The surface this binder covers on the target, the MobB domain-containing protein from a Bacteroidota bacterium, is a greasy patch of strand and helix residues with charged groups around its rim. The binder is a minibinder of 78 residues. Every structure here is modelled, and every effect on binding is predicted by scoring those modelled interfaces; nothing has been measured.

Target sequence: MKKAPKTIIISGTTRNVGKTTFACQLIEKYKSEGVTAIKISPHFHNLNSDADIIFSNNDFIIIKEHNFDGNKDSSRMLNAGAKEVFFIMTKDENLDEIVNYLFNIIDINTRIIIESAAIRRYIEPVFFYLLYNDEYSNIKHQNIDLDKFVDLRINSKDIL

Starting binder sequence: MESRDSSDFSERLRRFLEKLEIIADLYEIRSRARRSGGASAFESSRSSADDRLSDIEVMTSIAGDLFDDLAEALRREQ

On the target, I8, F127, L152 and I154 lie in strands, V126 sits in a loop beside them, and F22 lies in a nearby helix. Charge comes from K29 on that helix and from E124 and D151 in loops. The starting binder covers this patch mostly with helix 1: I22, I23 and L26 meet nonpolar residues, while R15, K19 and D25 form salt bridges with E124, D151 and K29 in turn. R30 lies against target I159, and from helix 2 only I62 joins in, against L152. The starting binder is the first running best.

What happens when K19, in the first half of binder helix 1, becomes leucine (K19L)?

Prediction: this candidate ranks lower, so the start remains the running best. K19 packs against target V126 and F127 and forms a salt bridge with D151; L19 has no reliable modelled placement. Leucine's side chain can neither carry charge nor hydrogen-bond, which may be why it suits this partly polar spot poorly.

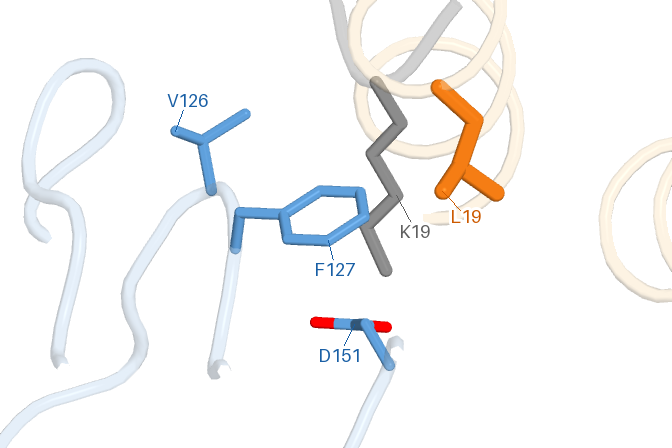
K19L laid onto the earlier design's pose, with target V126, F127 and D151; the old side chain is gray, the new one orange and the target's residues blue. The close-ups each come from a single predicted structure, whose polar contacts are dashed; the text follows the consensus of the predictions, so the two can differ.

What if two neighbors in the middle of helix 1 change together, D25Y/L26N?

Prediction: binding is expected to stay about level, and the running best is kept. D25 gives up its salt bridge with target K29 and its contacts with Y30; Y25 packs on L26 and K29 instead. L26 leaves F22 and I154, while N26 hydrogen-bonds to Y129 and still touches L152. Polar gains may roughly offset nonpolar losses, but the pair cannot be separated.

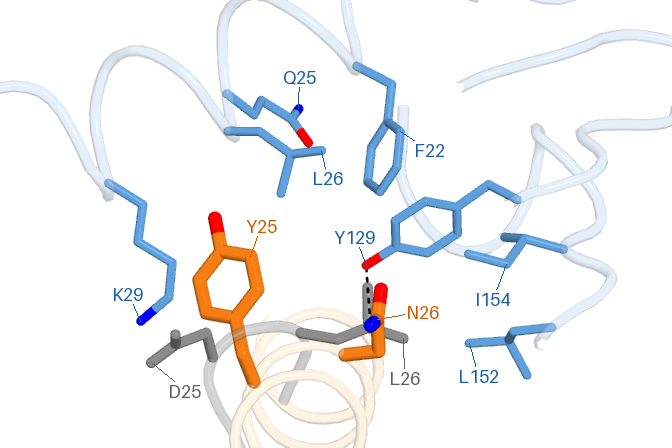
D25Y and L26N beside target F22, Q25, L26, K29, Y129, L152 and I154.

How does the running best respond to R15E/D25N, two mutations that alter charge on helix 1?

Prediction: this candidate is predicted to diminish binding and is not carried forward. R15 pairs with target E124, and D25 with K29 and Y30; neither replacement is placed with confidence. E15 would bring negative charge toward E124, a likely source of repulsion, though the share owed to D25N is unknown.

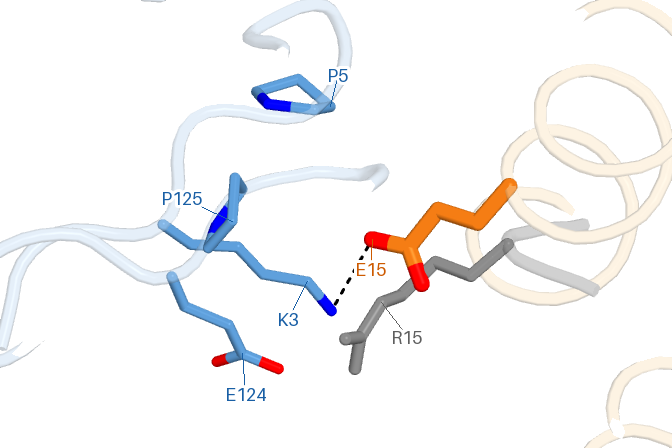
R15E near target K3, P5, E124 and P125.

Would leucine serve in place of isoleucine at position 23 of helix 1 (I23L)?

Prediction: it ranks lower, and the running best stands. I23 packs on target F127, whereas L23 has no dependable modelled position. The two side chains are equally large and equally nonpolar, so the difference may lie in their shape; the contacts themselves do not settle it.

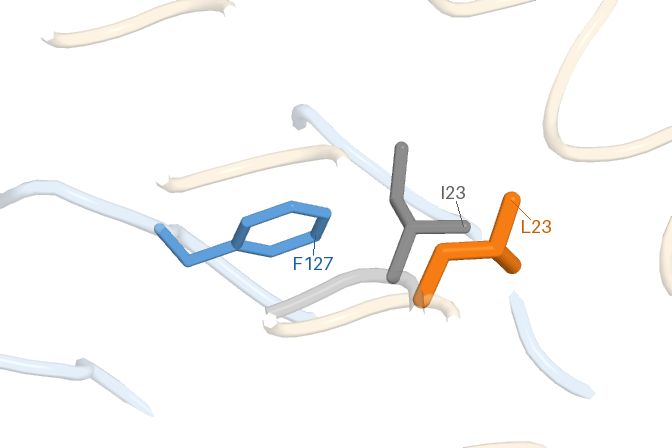
I23L and target F127.

What does a long, positively charged side chain do near the far end of helix 1, in G37K?

Prediction: binding is predicted to hold steady, with no clear gain, so the running best is unchanged. G37 has no lasting contact with the target. K37 adds a hydrogen bond to the backbone of target K157, but that one extra contact seems to count for little.

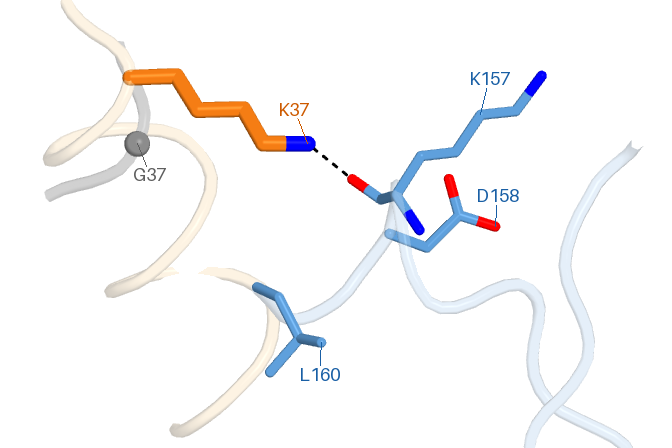
G37K near target K157, D158 and L160.

What about L26M/R32Y, again on helix 1?

Prediction: the double mutation is predicted to diminish binding and is dropped. L26 packs on target F22, L152 and I154, while R32 touches nothing steadily. Neither M26 nor Y32 gets a trustworthy placement. Methionine is nonpolar too, so the contacts do not explain the result, and neither mutation can be singled out.

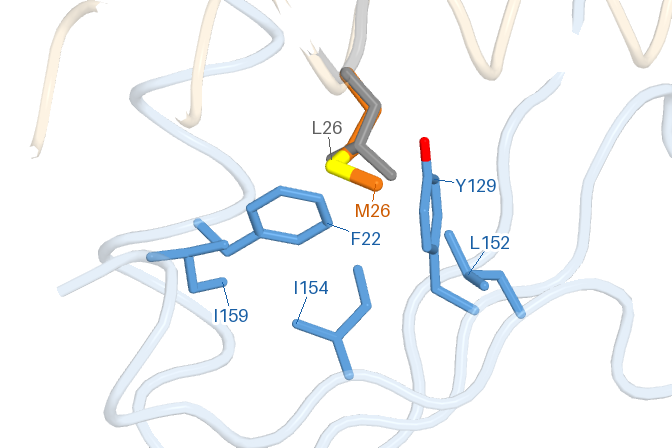
L26M with target F22, Y129, L152, I154 and I159.

Now consider A33N/D50E, one mutation late in helix 1 and one in helix 2. Which way does the ranking move?

Prediction: this candidate ranks higher and becomes the running best. The contacts offer little reason. N33 grazes target Q25 and I159 just as A33 does, position 50 has no steady contact before or after, and binder R30 even loses its packing on I159. The gain belongs to the pair.

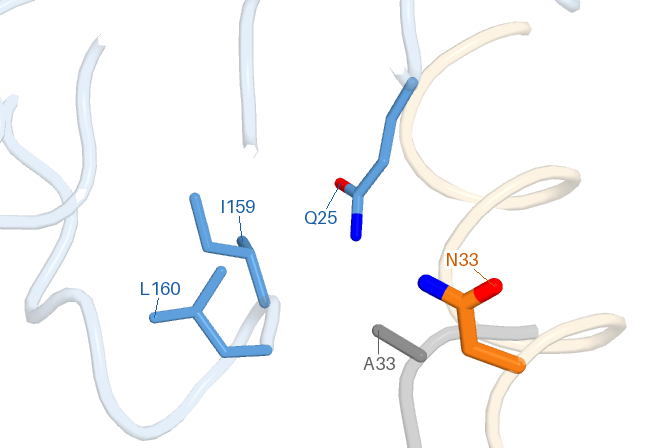
A33N beside target Q25, I159 and L160.

Position 19 comes up again, this time with a polar but uncharged side chain. What does K19Q do?

Prediction: it is predicted to boost binding, and Q19 is carried forward. K19 hydrogen-bonds to the backbone of target V126, packs on F127 and D151, and forms a salt bridge with D151. Q19 loses the salt bridge but keeps the hydrogen bond and packs on V126 and F127. Nearby, binder E18 gains a salt bridge with R111, and R15 trades its bridge to E124 for a hydrogen bond to the backbone of P125. Glutamine may suit the site because it can hydrogen-bond without needing a charged partner.

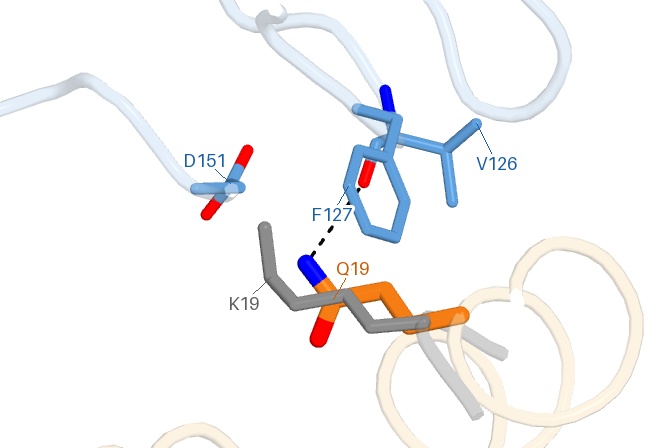
K19Q with target V126, F127 and D151.

Can helix 1 take I22E/R30S?

Prediction: no; this candidate ranks much lower, and the running best stays. I22 packs on target I8, V126 and F127, and R30 on I159, but neither new side chain is placed with confidence. Putting a charged glutamate against three nonpolar residues is probably costly, though R30S may contribute as well.

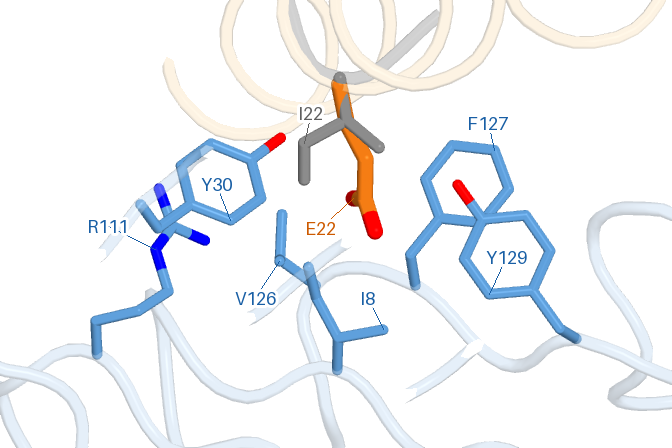
I22E laid onto the earlier design's pose, with target I8, Y30, R111, V126, F127 and Y129.

What follows from a triple mutation, L26S/R30L on helix 1 with I62L on helix 2?

Prediction: the trio is predicted to boost binding and becomes the running best. L26 leaves target F22, I154 and I159, and S26 hydrogen-bonds to Y129. R30 leaves I159, and L30 packs on I154 and D158. L62 only grazes D151 and L152, where I62 packs on L152. Elsewhere, binder Y27 reaches L152, I29 reaches F22 and R15 packs on V126, while the bridge from E11 to K3 and a hydrogen bond from N33 are lost. L30 may make up for some of the nonpolar contact given up at 26, but the credit is shared.

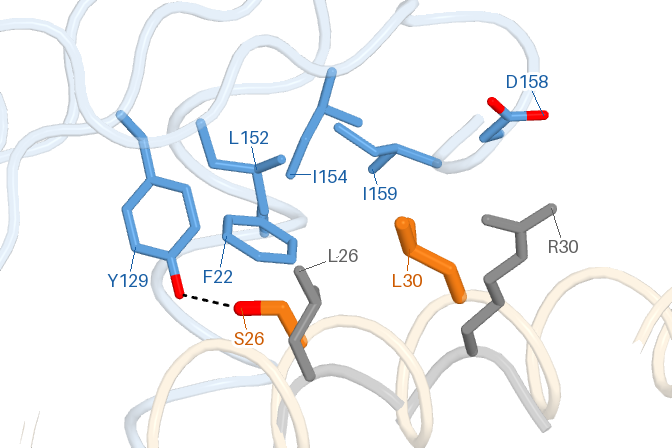
L26S and R30L near target F22, Y129, L152, I154, D158 and I159.

How do I29V on helix 1 and L62Q on helix 2 fare together?

Prediction: they rank lower, and neither is kept. I29 packs on target F22, Q25 and L26; V29 keeps the first two and loses L26. L62 grazes D151 and L152, while Q62 has no steady contact. Valine is smaller, which may explain the lost reach, but the effect of each mutation remains unseparated.

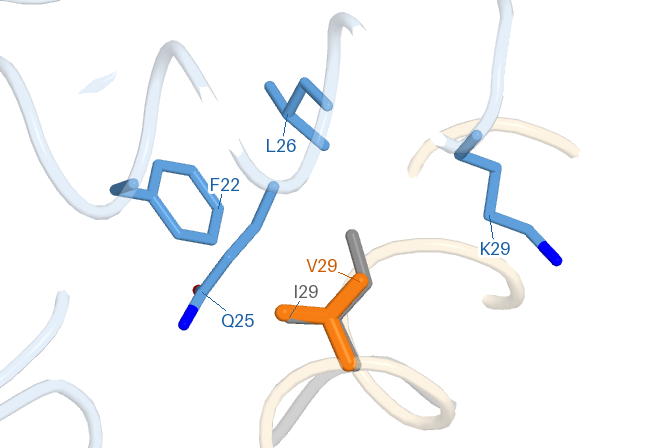
I29V with target F22, Q25, L26 and K29.

What is the outcome of R34W/S44Q/V58S, with tryptophan on helix 1 and the other two mutations on helix 2?

Prediction: binding is predicted to diminish, and the running best holds. Yet contacts are gained: W34 packs on and hydrogen-bonds to target D158, which R34 does not touch steadily, and binder R52 forms a salt bridge with D158. Positions 44 and 58 show no steady contact before or after. The contacts do not explain the drop.

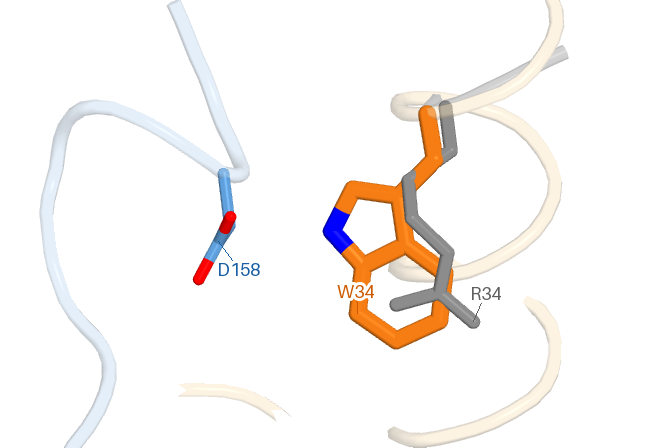
R34W and target D158.

Does D8E, near the start of helix 1, matter?

Prediction: hardly; it ranks about level with the running best, which is retained. Neither D8 nor E8 touches the target steadily, and both are negatively charged, so a near-neutral result is unsurprising.

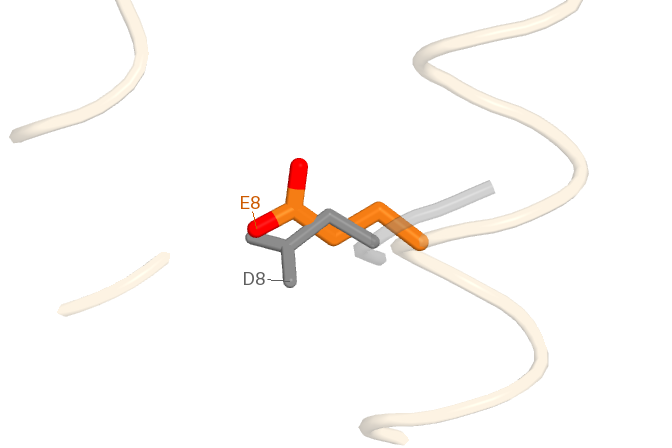
D8E, with no target residue close enough to be drawn.

Position 30 now holds leucine. What does an aromatic side chain do there, in L30Y?

Prediction: this single mutation ranks lower and is set aside. L30 packs on target I154 and D158, whereas Y30 keeps only D158. Tyrosine is bulkier and carries a polar hydroxyl, so it may fit less well beside I154.

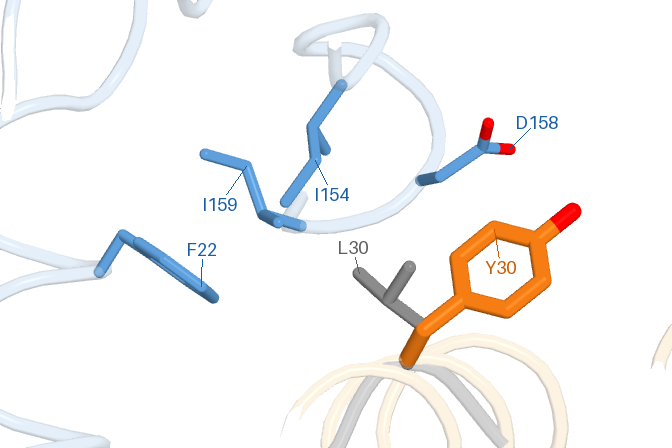
L30Y near target F22, I154, D158 and I159.

What becomes of helix 1 with R15Y/S26F/E28A?

Prediction: the triple mutation is predicted to diminish binding, so the running best remains. Y15 keeps both contacts of R15, the hydrogen bond to the backbone of target P125 and the packing on V126. F26 gives up the hydrogen bond to Y129 and packs on F22, L152 and I154. A28 loses the salt bridge with K29, as an uncharged side chain must. Binder Y27, I29 and L30 also lose contacts with L152, F22 and I154 respectively. No single mutation can be blamed.

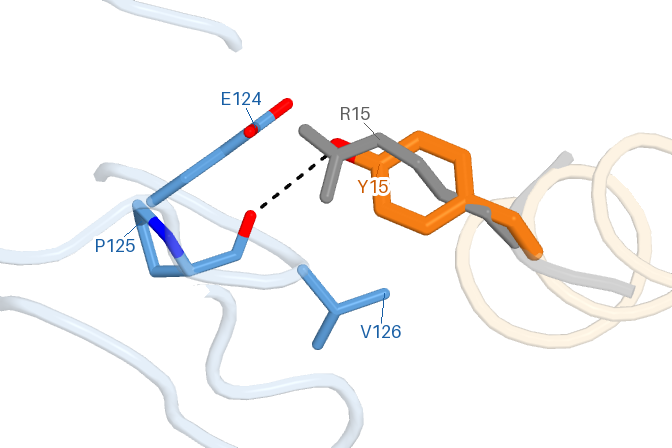
R15Y with target E124, P125 and V126.

What if the acid at 18 is shortened and another is added at 30, in E18D/L30E?

Prediction: binding is predicted to fall sharply, and the pair is rejected. E18 bridges to target R111 and packs on V126; D18 only grazes P5 and V126. L30 packs on I154 and D158, while E30 loses I154 and sits near D158 with the same negative charge, a probable source of repulsion. Binder I22 gains contact with Y129, but Y27 loses L152 and I29 loses L26. The two mutations' shares stay unknown.

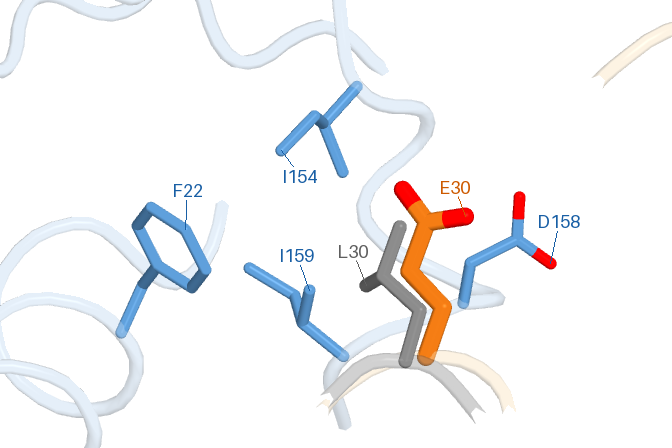
L30E near target F22, I154, D158 and I159.

Position 23 returns with a smaller side chain, alongside a helix 2 mutation: I23V/D55Q. Where does this candidate rank?

Prediction: it ranks higher and is the new running best. V23 packs on target F127, as I23 does, and position 55 has no steady contact either way. Binder R15 loses its packing on V126. These contacts do not account for the gain, which belongs to the pair.

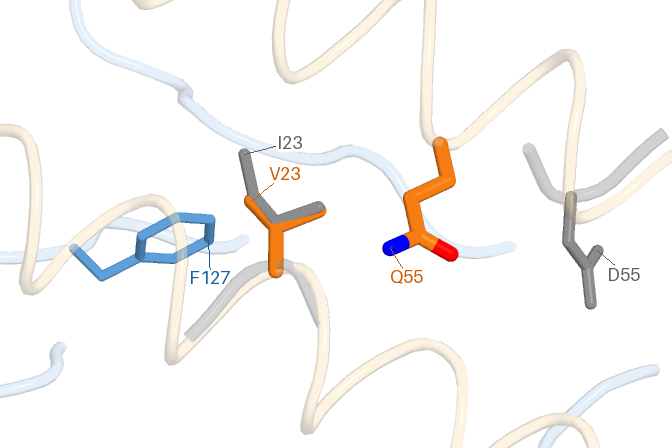
I23V and D55Q, with target F127.

Does R34W do any differently in new company, as R34W/S54D/E72D?

Prediction: this candidate ranks much lower and is discarded. R34 barely reaches target D158, and positions 54 and 72 have no steady contact; none of the three new side chains is placed reliably. The contacts leave the size of the drop unexplained, and the three mutations cannot be told apart.

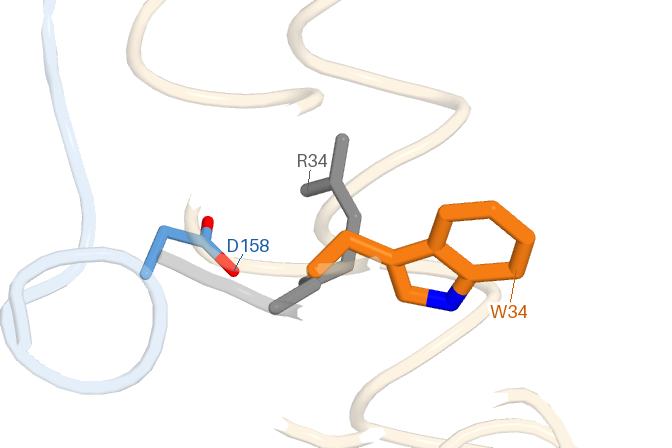
R34W and target D158.

What do two helix 2 mutations, S54D/V58S, do to the running best?

Prediction: they are predicted to weaken binding greatly, and the running best stands. V58 packs on target L152, while S58 only grazes D151. Position 54 stays without steady contact. Binder D51 gains a hydrogen bond to Y132 and Q55 packs on L152, but Y27 loses L152. Serine is smaller and more polar than valine, which may suit L152 poorly, though S54D could also contribute.

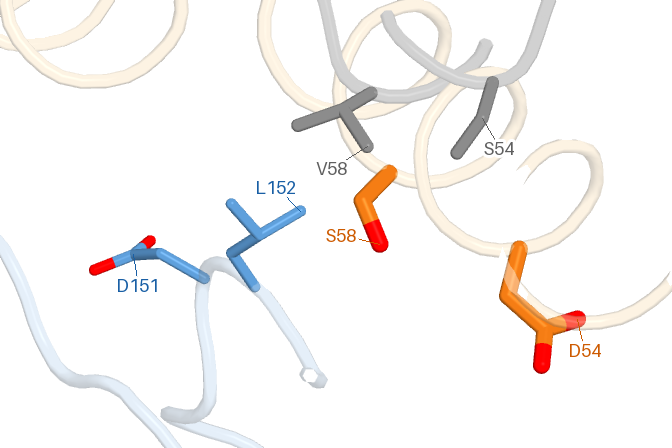
S54D and V58S near target D151 and L152.

The overall best is therefore the candidate made by I23V/D55Q, which also carries A33N/D50E, K19Q and L26S/R30L/I62L. It is predicted to bind far better than the start.

Final binder sequence: MESRDSSDFSERLRRFLEQLEIVADSYEILSRNRRSGGASAFESSRSSAEDRLSQIEVMTSLAGDLFDDLAEALRREQ

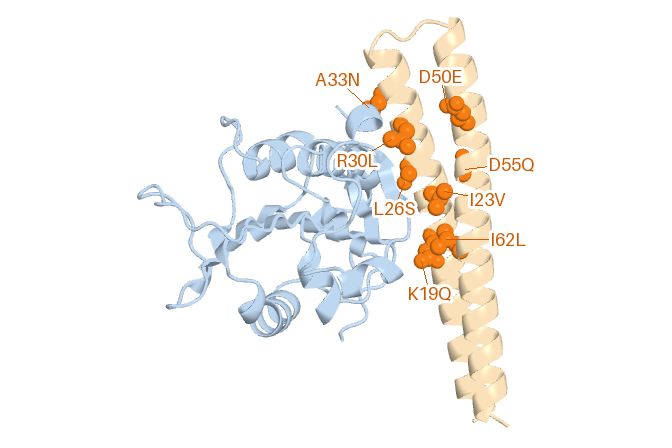
The whole final complex, with the target pale blue, the binder pale orange, and the side chains that differ from the start shown as orange spheres.

What does this target want from a binder? The predictions favor one helix that carries most of the interface, nonpolar at its center and polar or charged where the target is.

At 22, isoleucine meets target I8, V126 and F127, and the one candidate with a charge there falls far. At 23, against F127, isoleucine and valine both serve, while leucine alone ranks lower. At 29, isoleucine covers F22, Q25 and L26; valine appears only in a losing pair. At 30, leucine is favored beside I154 and D158: tyrosine alone ranks lower, and glutamate and serine each appear in pairs that drop sharply.

Polar positions need more specific choices. At 19, glutamine outranks lysine, and leucine ranks below lysine, which points to a side chain that can hydrogen-bond to the backbone of V126. Serine at 26 hydrogen-bonds to Y129 in a winning trio, and asparagine does so in a pair that breaks even. Acids at 18, 25 and 28 pair with R111, K29 and K29 again. Arginine at 15 hydrogen-bonds to the backbone of P125; glutamate there, near E124, is best avoided. N33, part of a winning pair, hydrogen-bonds to Q25 and to the backbone of D158 in the final model.

On helix 2, valine at 58 rests on L152, and both candidates with serine there rank lower. Tryptophan at 34 also appears only in losing groups, even when it gains contacts. Because many of these mutations were tried together, lessons from pairs and trios are leads to test one at a time. More contacts do not reliably mean a better predicted rank.